# Reading an antibody interface on a MarR family regulator

The surface this antibody covers is mostly helical, with exposed aromatic and aliphatic side chains among charged ones, and continues across a short strand into a proline-containing loop. It belongs to a MarR family transcriptional regulator from Streptomycetaceae, possibly a single domain of the protein. All structures here are computed, so every effect on binding is a prediction, not a measurement.

Target sequence: MTLNQEECELLRLISLAAEPVAMSDFFHGIHPPNFPRSAAADDPDREAWVELQLGLYRASISLWKADLVRIVQPANGERPDLVEITDTGRTALA

Starting antibody Fv: VH: EVQLVQSGAEVKKPGESLKISCKGSGYGFADYYVGWVRQMPGKGLEWMGFIGLSNGNTNYAPSFQGQVTISADKSISTAYLQWSSLKASDTAMYYCARIFVLGPSLLPMSWGQGTLVTVSS VL: DIQMTQSPSSLSASVGDRVTITCRASQSISKYLAWYQQKPGKAPKLLIYAASSLESGVPSRFSGSGSGTDFTLTISSLQPEDFATYYCQQTLSTPTTFGQGTKVEIK

Numbering runs sequentially along each chain, not by an antibody convention. Antibody residues are marked heavy-chain or light-chain. At the outset, the light chain and CDR-H3 share the target helix from E51 to K65, while CDR-H1 and CDR-H2 reach the target loop from P74 to D81. Each step makes one swap in the running best, initially the starting design.

## Step 1. Light-chain Y32N

Swapping Y to N at light-chain position 32, in CDR-L1, is predicted to be harmful. The tyrosine lies against target L54 and Y57, whereas the variant cannot be placed on the target with confidence. A short, polar amide is probably a poor substitute for a broad ring on this nonpolar patch.

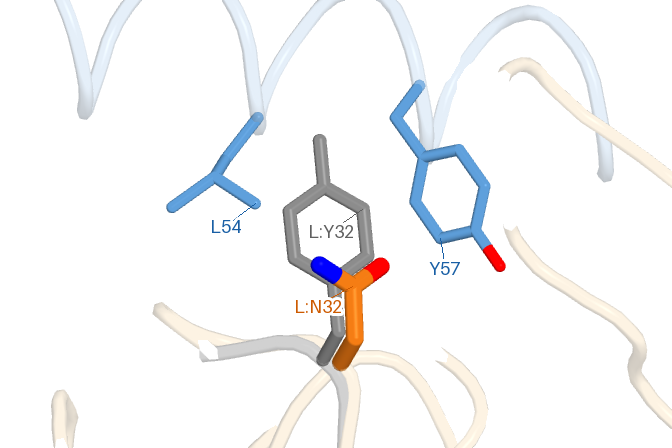
Light-chain Y32N overlaid on the earlier pose near target L54 and Y57, with the old side chain gray, the new one orange and target residues blue. Each close-up shows one of several predicted models, with close polar atoms joined by dashes; the discussion ignores those that don't recur across predictions.

## Step 2. Heavy-chain L107P

The swap of L to P at heavy-chain position 107 is predicted to be harmful. This CDR-H3 leucine only grazes target Y57 and I61, yet no reliable binding pose emerges without it. Proline restricts the backbone and removes an amide hydrogen, so it may distort the loop.

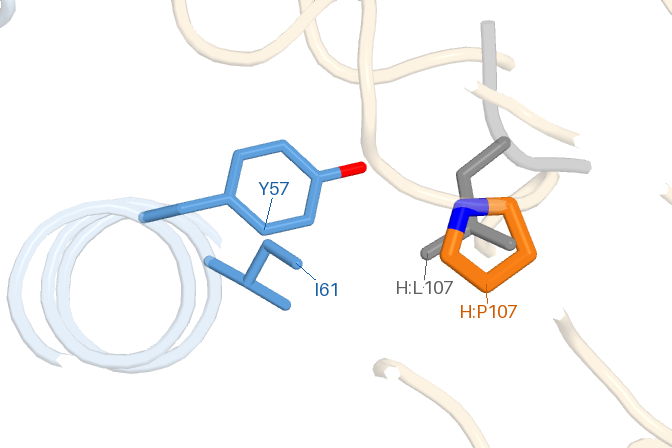
Heavy-chain L107P overlaid on the earlier pose, with target Y57 and I61.

## Step 3. Light-chain S52I

Changing S to I at light-chain position 52, in CDR-L2, is predicted to be harmful. The serine sits at the fringe of target R58, and with isoleucine the docking becomes uncertain. A branched, nonpolar group may suit this charged edge poorly, though so faint a contact explains little.

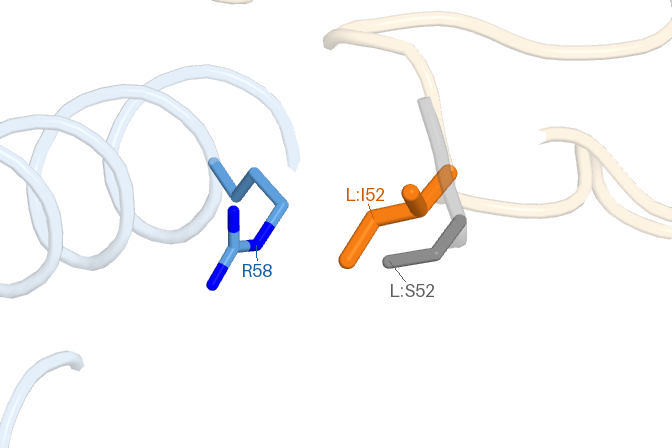
Light-chain S52I beside target R58.

## Step 4. Light-chain S30D

A swap of S to D at light-chain position 30 is predicted to be harmful. The CDR-L1 serine brushes target V50 and L54, and the aspartate variant gives no dependable model of the complex. A carboxylate could be unwelcome beside these nonpolar residues and the acidic target E51.

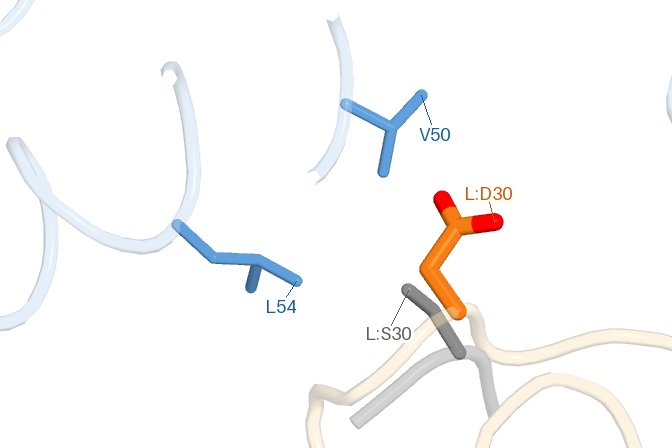
Light-chain S30D near target V50 and L54.

## Step 5. Light-chain Y32L

Going from Y to L at light-chain position 32 is predicted to be harmful. As with asparagine, the tyrosine's packing on target L54 and Y57 gives way to an uncertain pose. Leucine is hydrophobic, so the site seems to ask for more than that, perhaps tyrosine's reach and flat face.

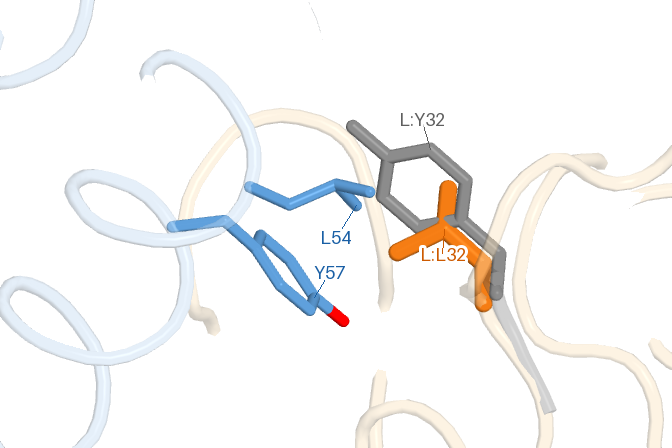
Light-chain Y32L overlaid on the earlier pose, with target L54 and Y57.

## Step 6. Heavy-chain N55L

In CDR-H2, N to L at heavy-chain position 55 is predicted to be harmful. The asparagine rests on target P74, while the leucine variant has no trustworthy placement. Leucine could in principle pack on proline, but it cannot hydrogen-bond to the neighboring backbone, which may matter here. The starting design remains the running best.

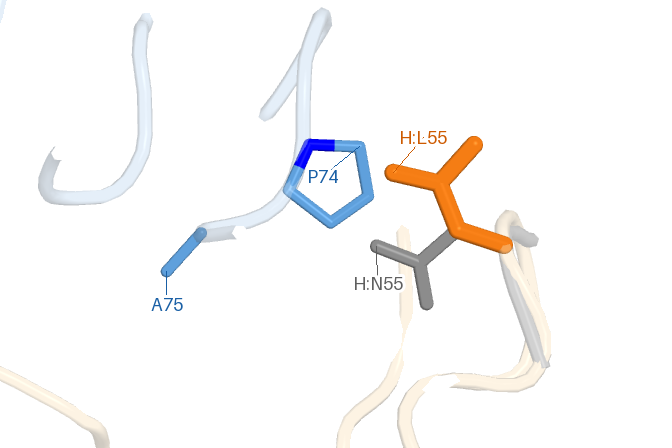
Heavy-chain N55L overlaid on the earlier pose, with target P74 and A75.

## Step 7. Heavy-chain Y33S

Swapping Y to S at heavy-chain position 33, in CDR-H1, is predicted to be helpful. The tyrosine packs on target D81 and hydrogen-bonds to it and to the backbone of target A75. Serine only skims these residues and target P74, and heavy-chain F100 loses its packing on target S60.

CDR-H2, however, gains contacts: heavy-chain F50 meets target A75, heavy-chain N57 meets target N76, and heavy-chain N55 hydrogen-bonds to the backbone of target P74. Removing the ring plausibly lets the target loop settle closer, which outweighs the lost bonds. The swap enters the running best.

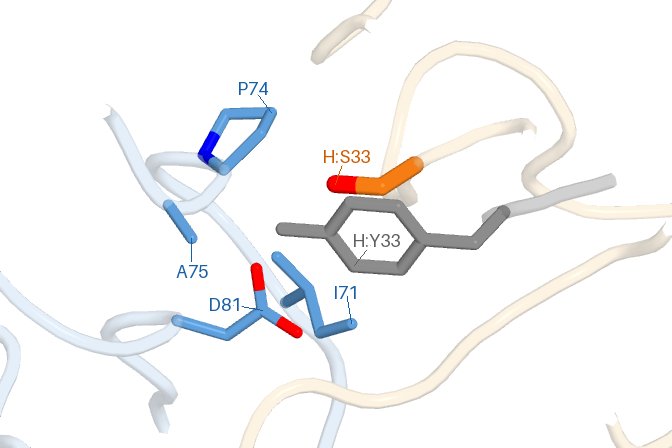
Heavy-chain Y33S with target I71, P74, A75 and D81.

## Step 8. Heavy-chain S105Y

The change from S to Y at heavy-chain position 105 is predicted to be harmful. The CDR-H3 serine both packs against target Y57 and hydrogen-bonds to it, whereas tyrosine keeps only the packing. Both side chains carry a hydroxyl, but apparently only the short one holds it at a useful distance.

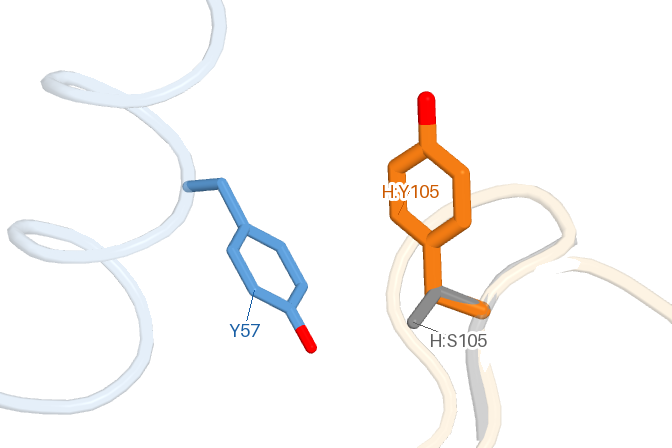
Heavy-chain S105Y beside target Y57.

## Step 9. Heavy-chain L102H

Exchanging L to H at heavy-chain position 102, also in CDR-H3, is predicted to be harmful. Leucine packs on target S24, Y57 and S60. Histidine lies against target S24, F27 and Y57, and hydrogen-bonds to target S60 and the backbone of target S24.

Meanwhile, heavy-chain F100 loses contact with target I71, and heavy-chain V101 with target P80. The new bonds may not repay the cost of burying a polar ring and disturbing its neighbors.

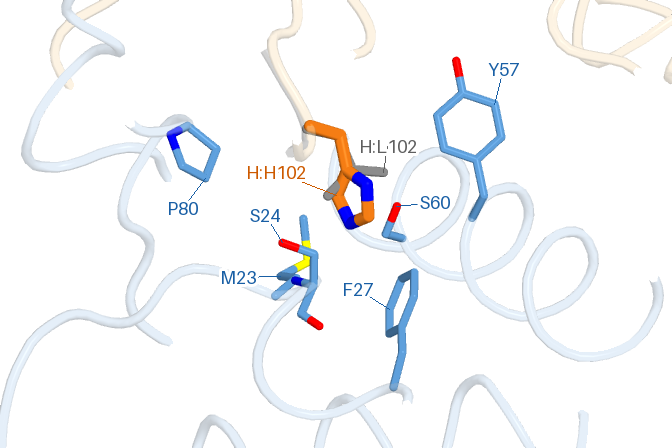
Heavy-chain L102H among target M23, S24, F27, Y57, S60 and P80.

## Step 10. Heavy-chain D31N

In CDR-H1, D to N at heavy-chain position 31 is predicted to be helpful. Aspartate hardly reaches target R70 and I71, while asparagine packs on target I71. A neutral amide of the same shape probably sits more easily against isoleucine while staying polar. The gain comes even though light-chain K31 now lies near the like charge of target R58. This swap joins heavy-chain S33 in the running best.

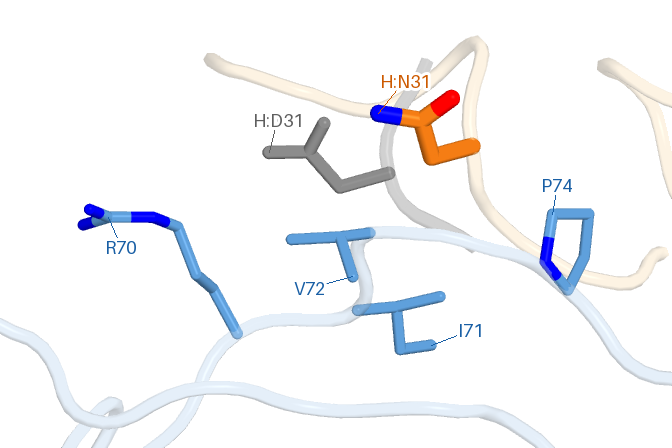
Heavy-chain D31N with target R70, I71, V72 and P74.

## Step 11. Light-chain T91E

Swapping T to E at light-chain position 91, in CDR-L3, is predicted to be very harmful. Threonine hydrogen-bonds to target Y57. Glutamate does so too and adds packing, but heavy-chain S105 loses its own bond to that tyrosine. The longer side chain likely disrupts a shared polar arrangement and brings a charge into a sheltered spot.

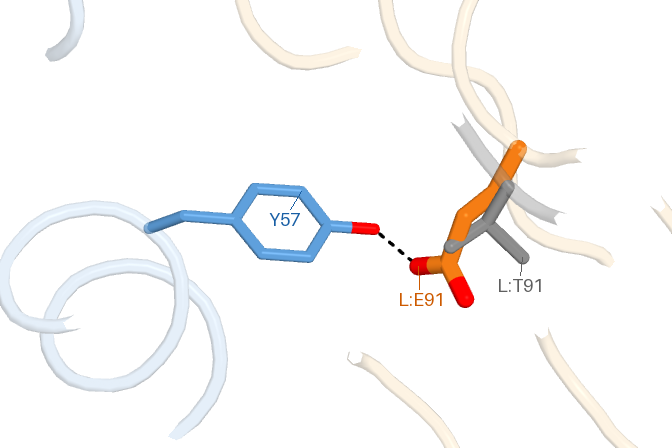
Light-chain T91E beside target Y57.

## Step 12. Heavy-chain I99V

The swap of I to V at heavy-chain position 99, in CDR-H3, is predicted to be harmful. Either residue makes only marginal contact with target W64, and the differences appear elsewhere. Heavy-chain N31 gains packing on target R70, and heavy-chain S54 trades packing on target P74 for a hydrogen bond to the backbone of target V72.

Heavy-chain Y32 also leaves target I71, and heavy-chain N55 loses its bond to the backbone of target P74. Isoleucine may therefore act indirectly, bracing the neighboring loops.

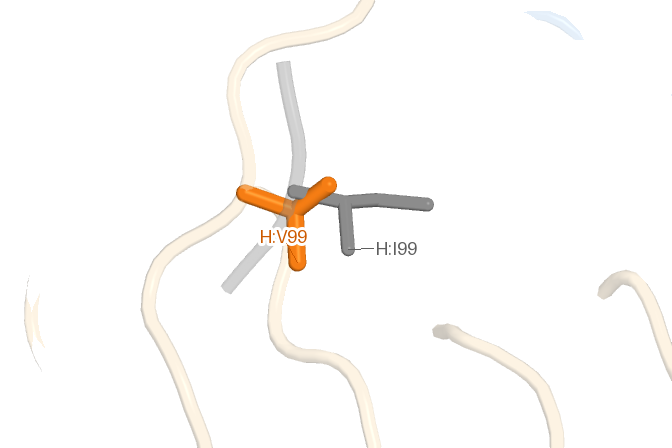
Heavy-chain I99V, with no target residue close enough to be drawn.

## Step 13. Light-chain Y32H

Changing Y to H at light-chain position 32 is predicted to be strongly harmful. Histidine still packs on target L54 and Y57, and light-chain K31 even moves away from target R58, so the contacts do not explain the loss. Taken with the asparagine and leucine variants, the result suggests a need for a large aromatic face that the smaller, more polar imidazole cannot supply.

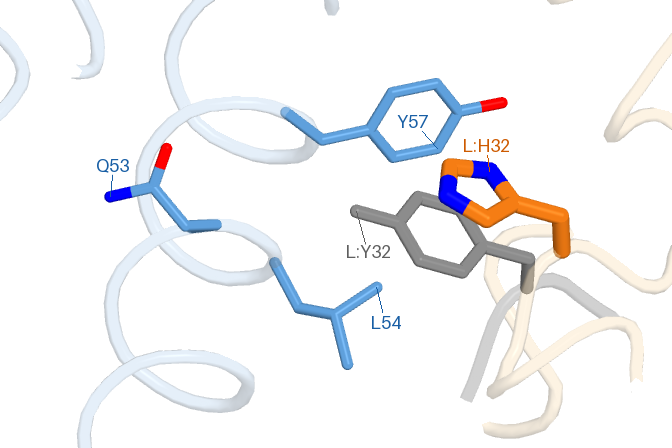
Light-chain Y32H with target Q53, L54 and Y57.

## Step 14. Light-chain S53Q

In CDR-L2, S to Q at light-chain position 53 is predicted to be harmful. Serine has only a light contact with target R58 in the running best. Glutamine packs against that arginine, and light-chain K31 is no longer close to it. Neither change accounts for the outcome, although ordering a long, flexible side chain may carry a cost.

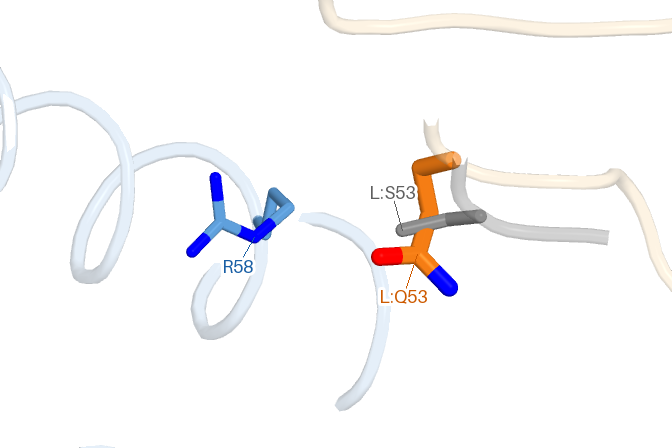
Light-chain S53Q beside target R58.

## Step 15. Heavy-chain G52Y

A swap of G to Y at heavy-chain position 52 is predicted to be very harmful. The CDR-H2 glycine scarcely meets target P74 and A75, whereas tyrosine packs on both and on target D81, to which it also hydrogen-bonds.

The pose shifts, however. Heavy-chain Y32 loses target I71, while heavy-chain S54 and N55 lose their packing and hydrogen bond, respectively, with target P74. The ring seems to take up space that the target loop needs, echoing the lesson of heavy-chain position 33.

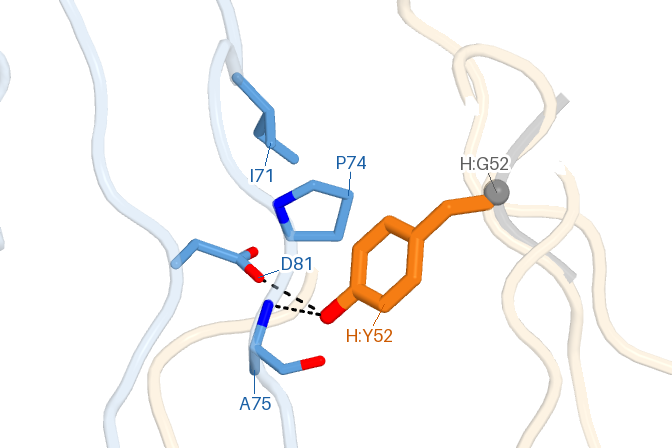
Heavy-chain G52Y with target I71, P74, A75 and D81, the old binder overlaid on the new pose.

## Step 16. Heavy-chain N31V

Going from N to V at heavy-chain position 31 is predicted to be markedly harmful. Valine extends asparagine's packing on target I71 to target V72 and P74, but heavy-chain Y32 loses its hold on target I71. Branching near the backbone may crowd this neighbor. Since asparagine also outperforms aspartate, the position appears to prefer a side chain that is polar but uncharged.

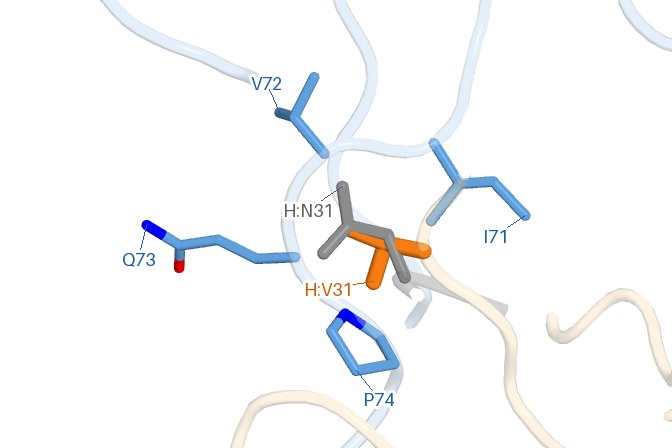
Heavy-chain N31V with target I71, V72, Q73 and P74.

## Step 17. Light-chain A50E

In CDR-L2, A to E at light-chain position 50 is predicted to be severely harmful. Alanine packs on target Y57 and R58, and its backbone hydrogen-bonds to the arginine. Glutamate keeps the packing, reaches target L54 and forms a salt bridge with target R58, from which light-chain K31 draws away. The backbone hydrogen bond is lost, though. The salt bridge probably cannot pay for forcing a long, charged group into a snug site.

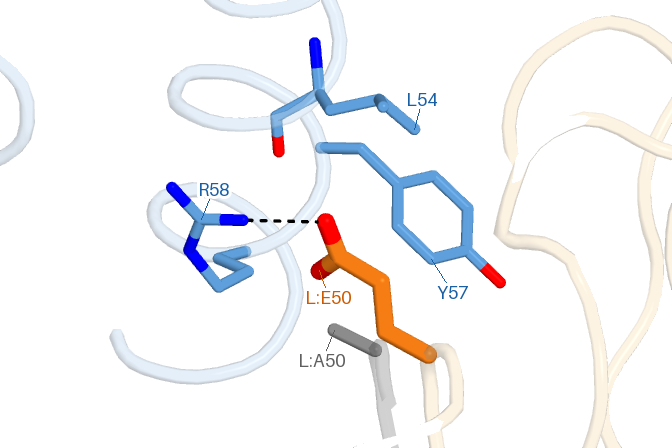
Light-chain A50E with target L54, Y57 and R58.

## Step 18. Heavy-chain F100L

Swapping F to L at heavy-chain position 100, in CDR-H3, is predicted to be helpful. Phenylalanine packs on target M23, S60, I61 and W64. Leucine retains only the tryptophan, but the backbone of heavy-chain G103 gains a hydrogen bond to target S24. The smaller hydrophobic group may let the loop seat itself more comfortably. The swap is carried into the running best.

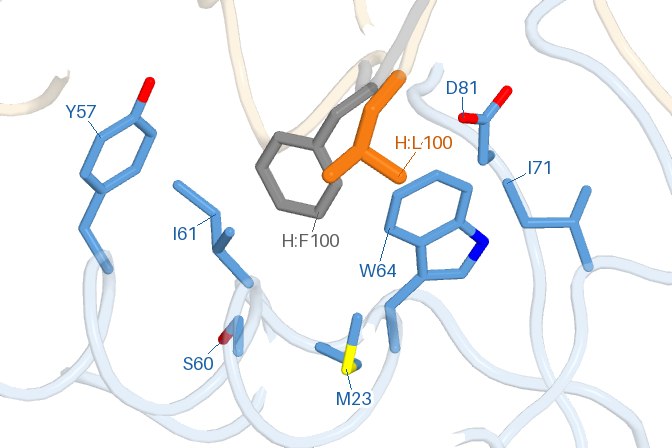
Heavy-chain F100L among target M23, Y57, S60, I61, W64, I71 and D81.

## The resulting design

The best design overall combines heavy-chain Y33S, D31N and F100L with an unchanged light chain. Its modeled interface is confident, and it is predicted to be far better than the starting design.

Final antibody Fv: VH: EVQLVQSGAEVKKPGESLKISCKGSGYGFANYSVGWVRQMPGKGLEWMGFIGLSNGNTNYAPSFQGQVTISADKSISTAYLQWSSLKASDTAMYYCARILVLGPSLLPMSWGQGTLVTVSS VL: DIQMTQSPSSLSASVGDRVTITCRASQSISKYLAWYQQKPGKAPKLLIYAASSLESGVPSRFSGSGSGTDFTLTISSLQPEDFATYYCQQTLSTPTTFGQGTKVEIK

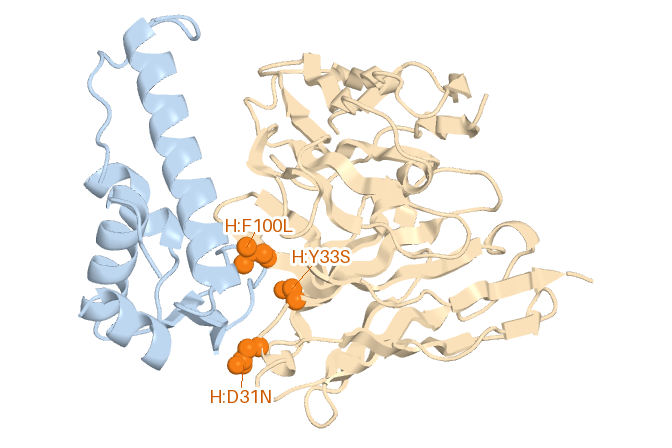
The final complex, with the target pale blue, the binder pale orange and the side chains that differ from the start as orange spheres.

## What this target wants from a binder

Along the target helix, the predictions favor a large aromatic at light-chain position 32, covering target L54 and Y57, and small hydroxyl groups at heavy-chain 105 and light-chain 91, next to target Y57. Around target R58 they favor compact residues: light-chain A50, S52 and S53. Salt bridges from light-chain K31 to target E51 and from light-chain E55 to target K65 flank this patch in the model, though neither is tested by a swap.

In CDR-H3, moderate aliphatic side chains are favored: heavy-chain L100 on target W64, heavy-chain L102 on target M23, Y57 and S60, and heavy-chain I99 and L107 in apparent supporting roles. The target's strand and loop seem to want room and neutral polar partners. Heavy-chain S33 and G52 leave space, heavy-chain N31 lies on target I71 and V72, and heavy-chain N55 hydrogen-bonds to the backbone of target P74 and A75.

The predictions disfavor bulky rings facing that loop, new acidic groups at light-chain positions 30, 50 and 91, and proline at heavy-chain position 107. They also warn against judging a swap by its own new contacts, since a side chain that gains them can cost its neighbors their fit.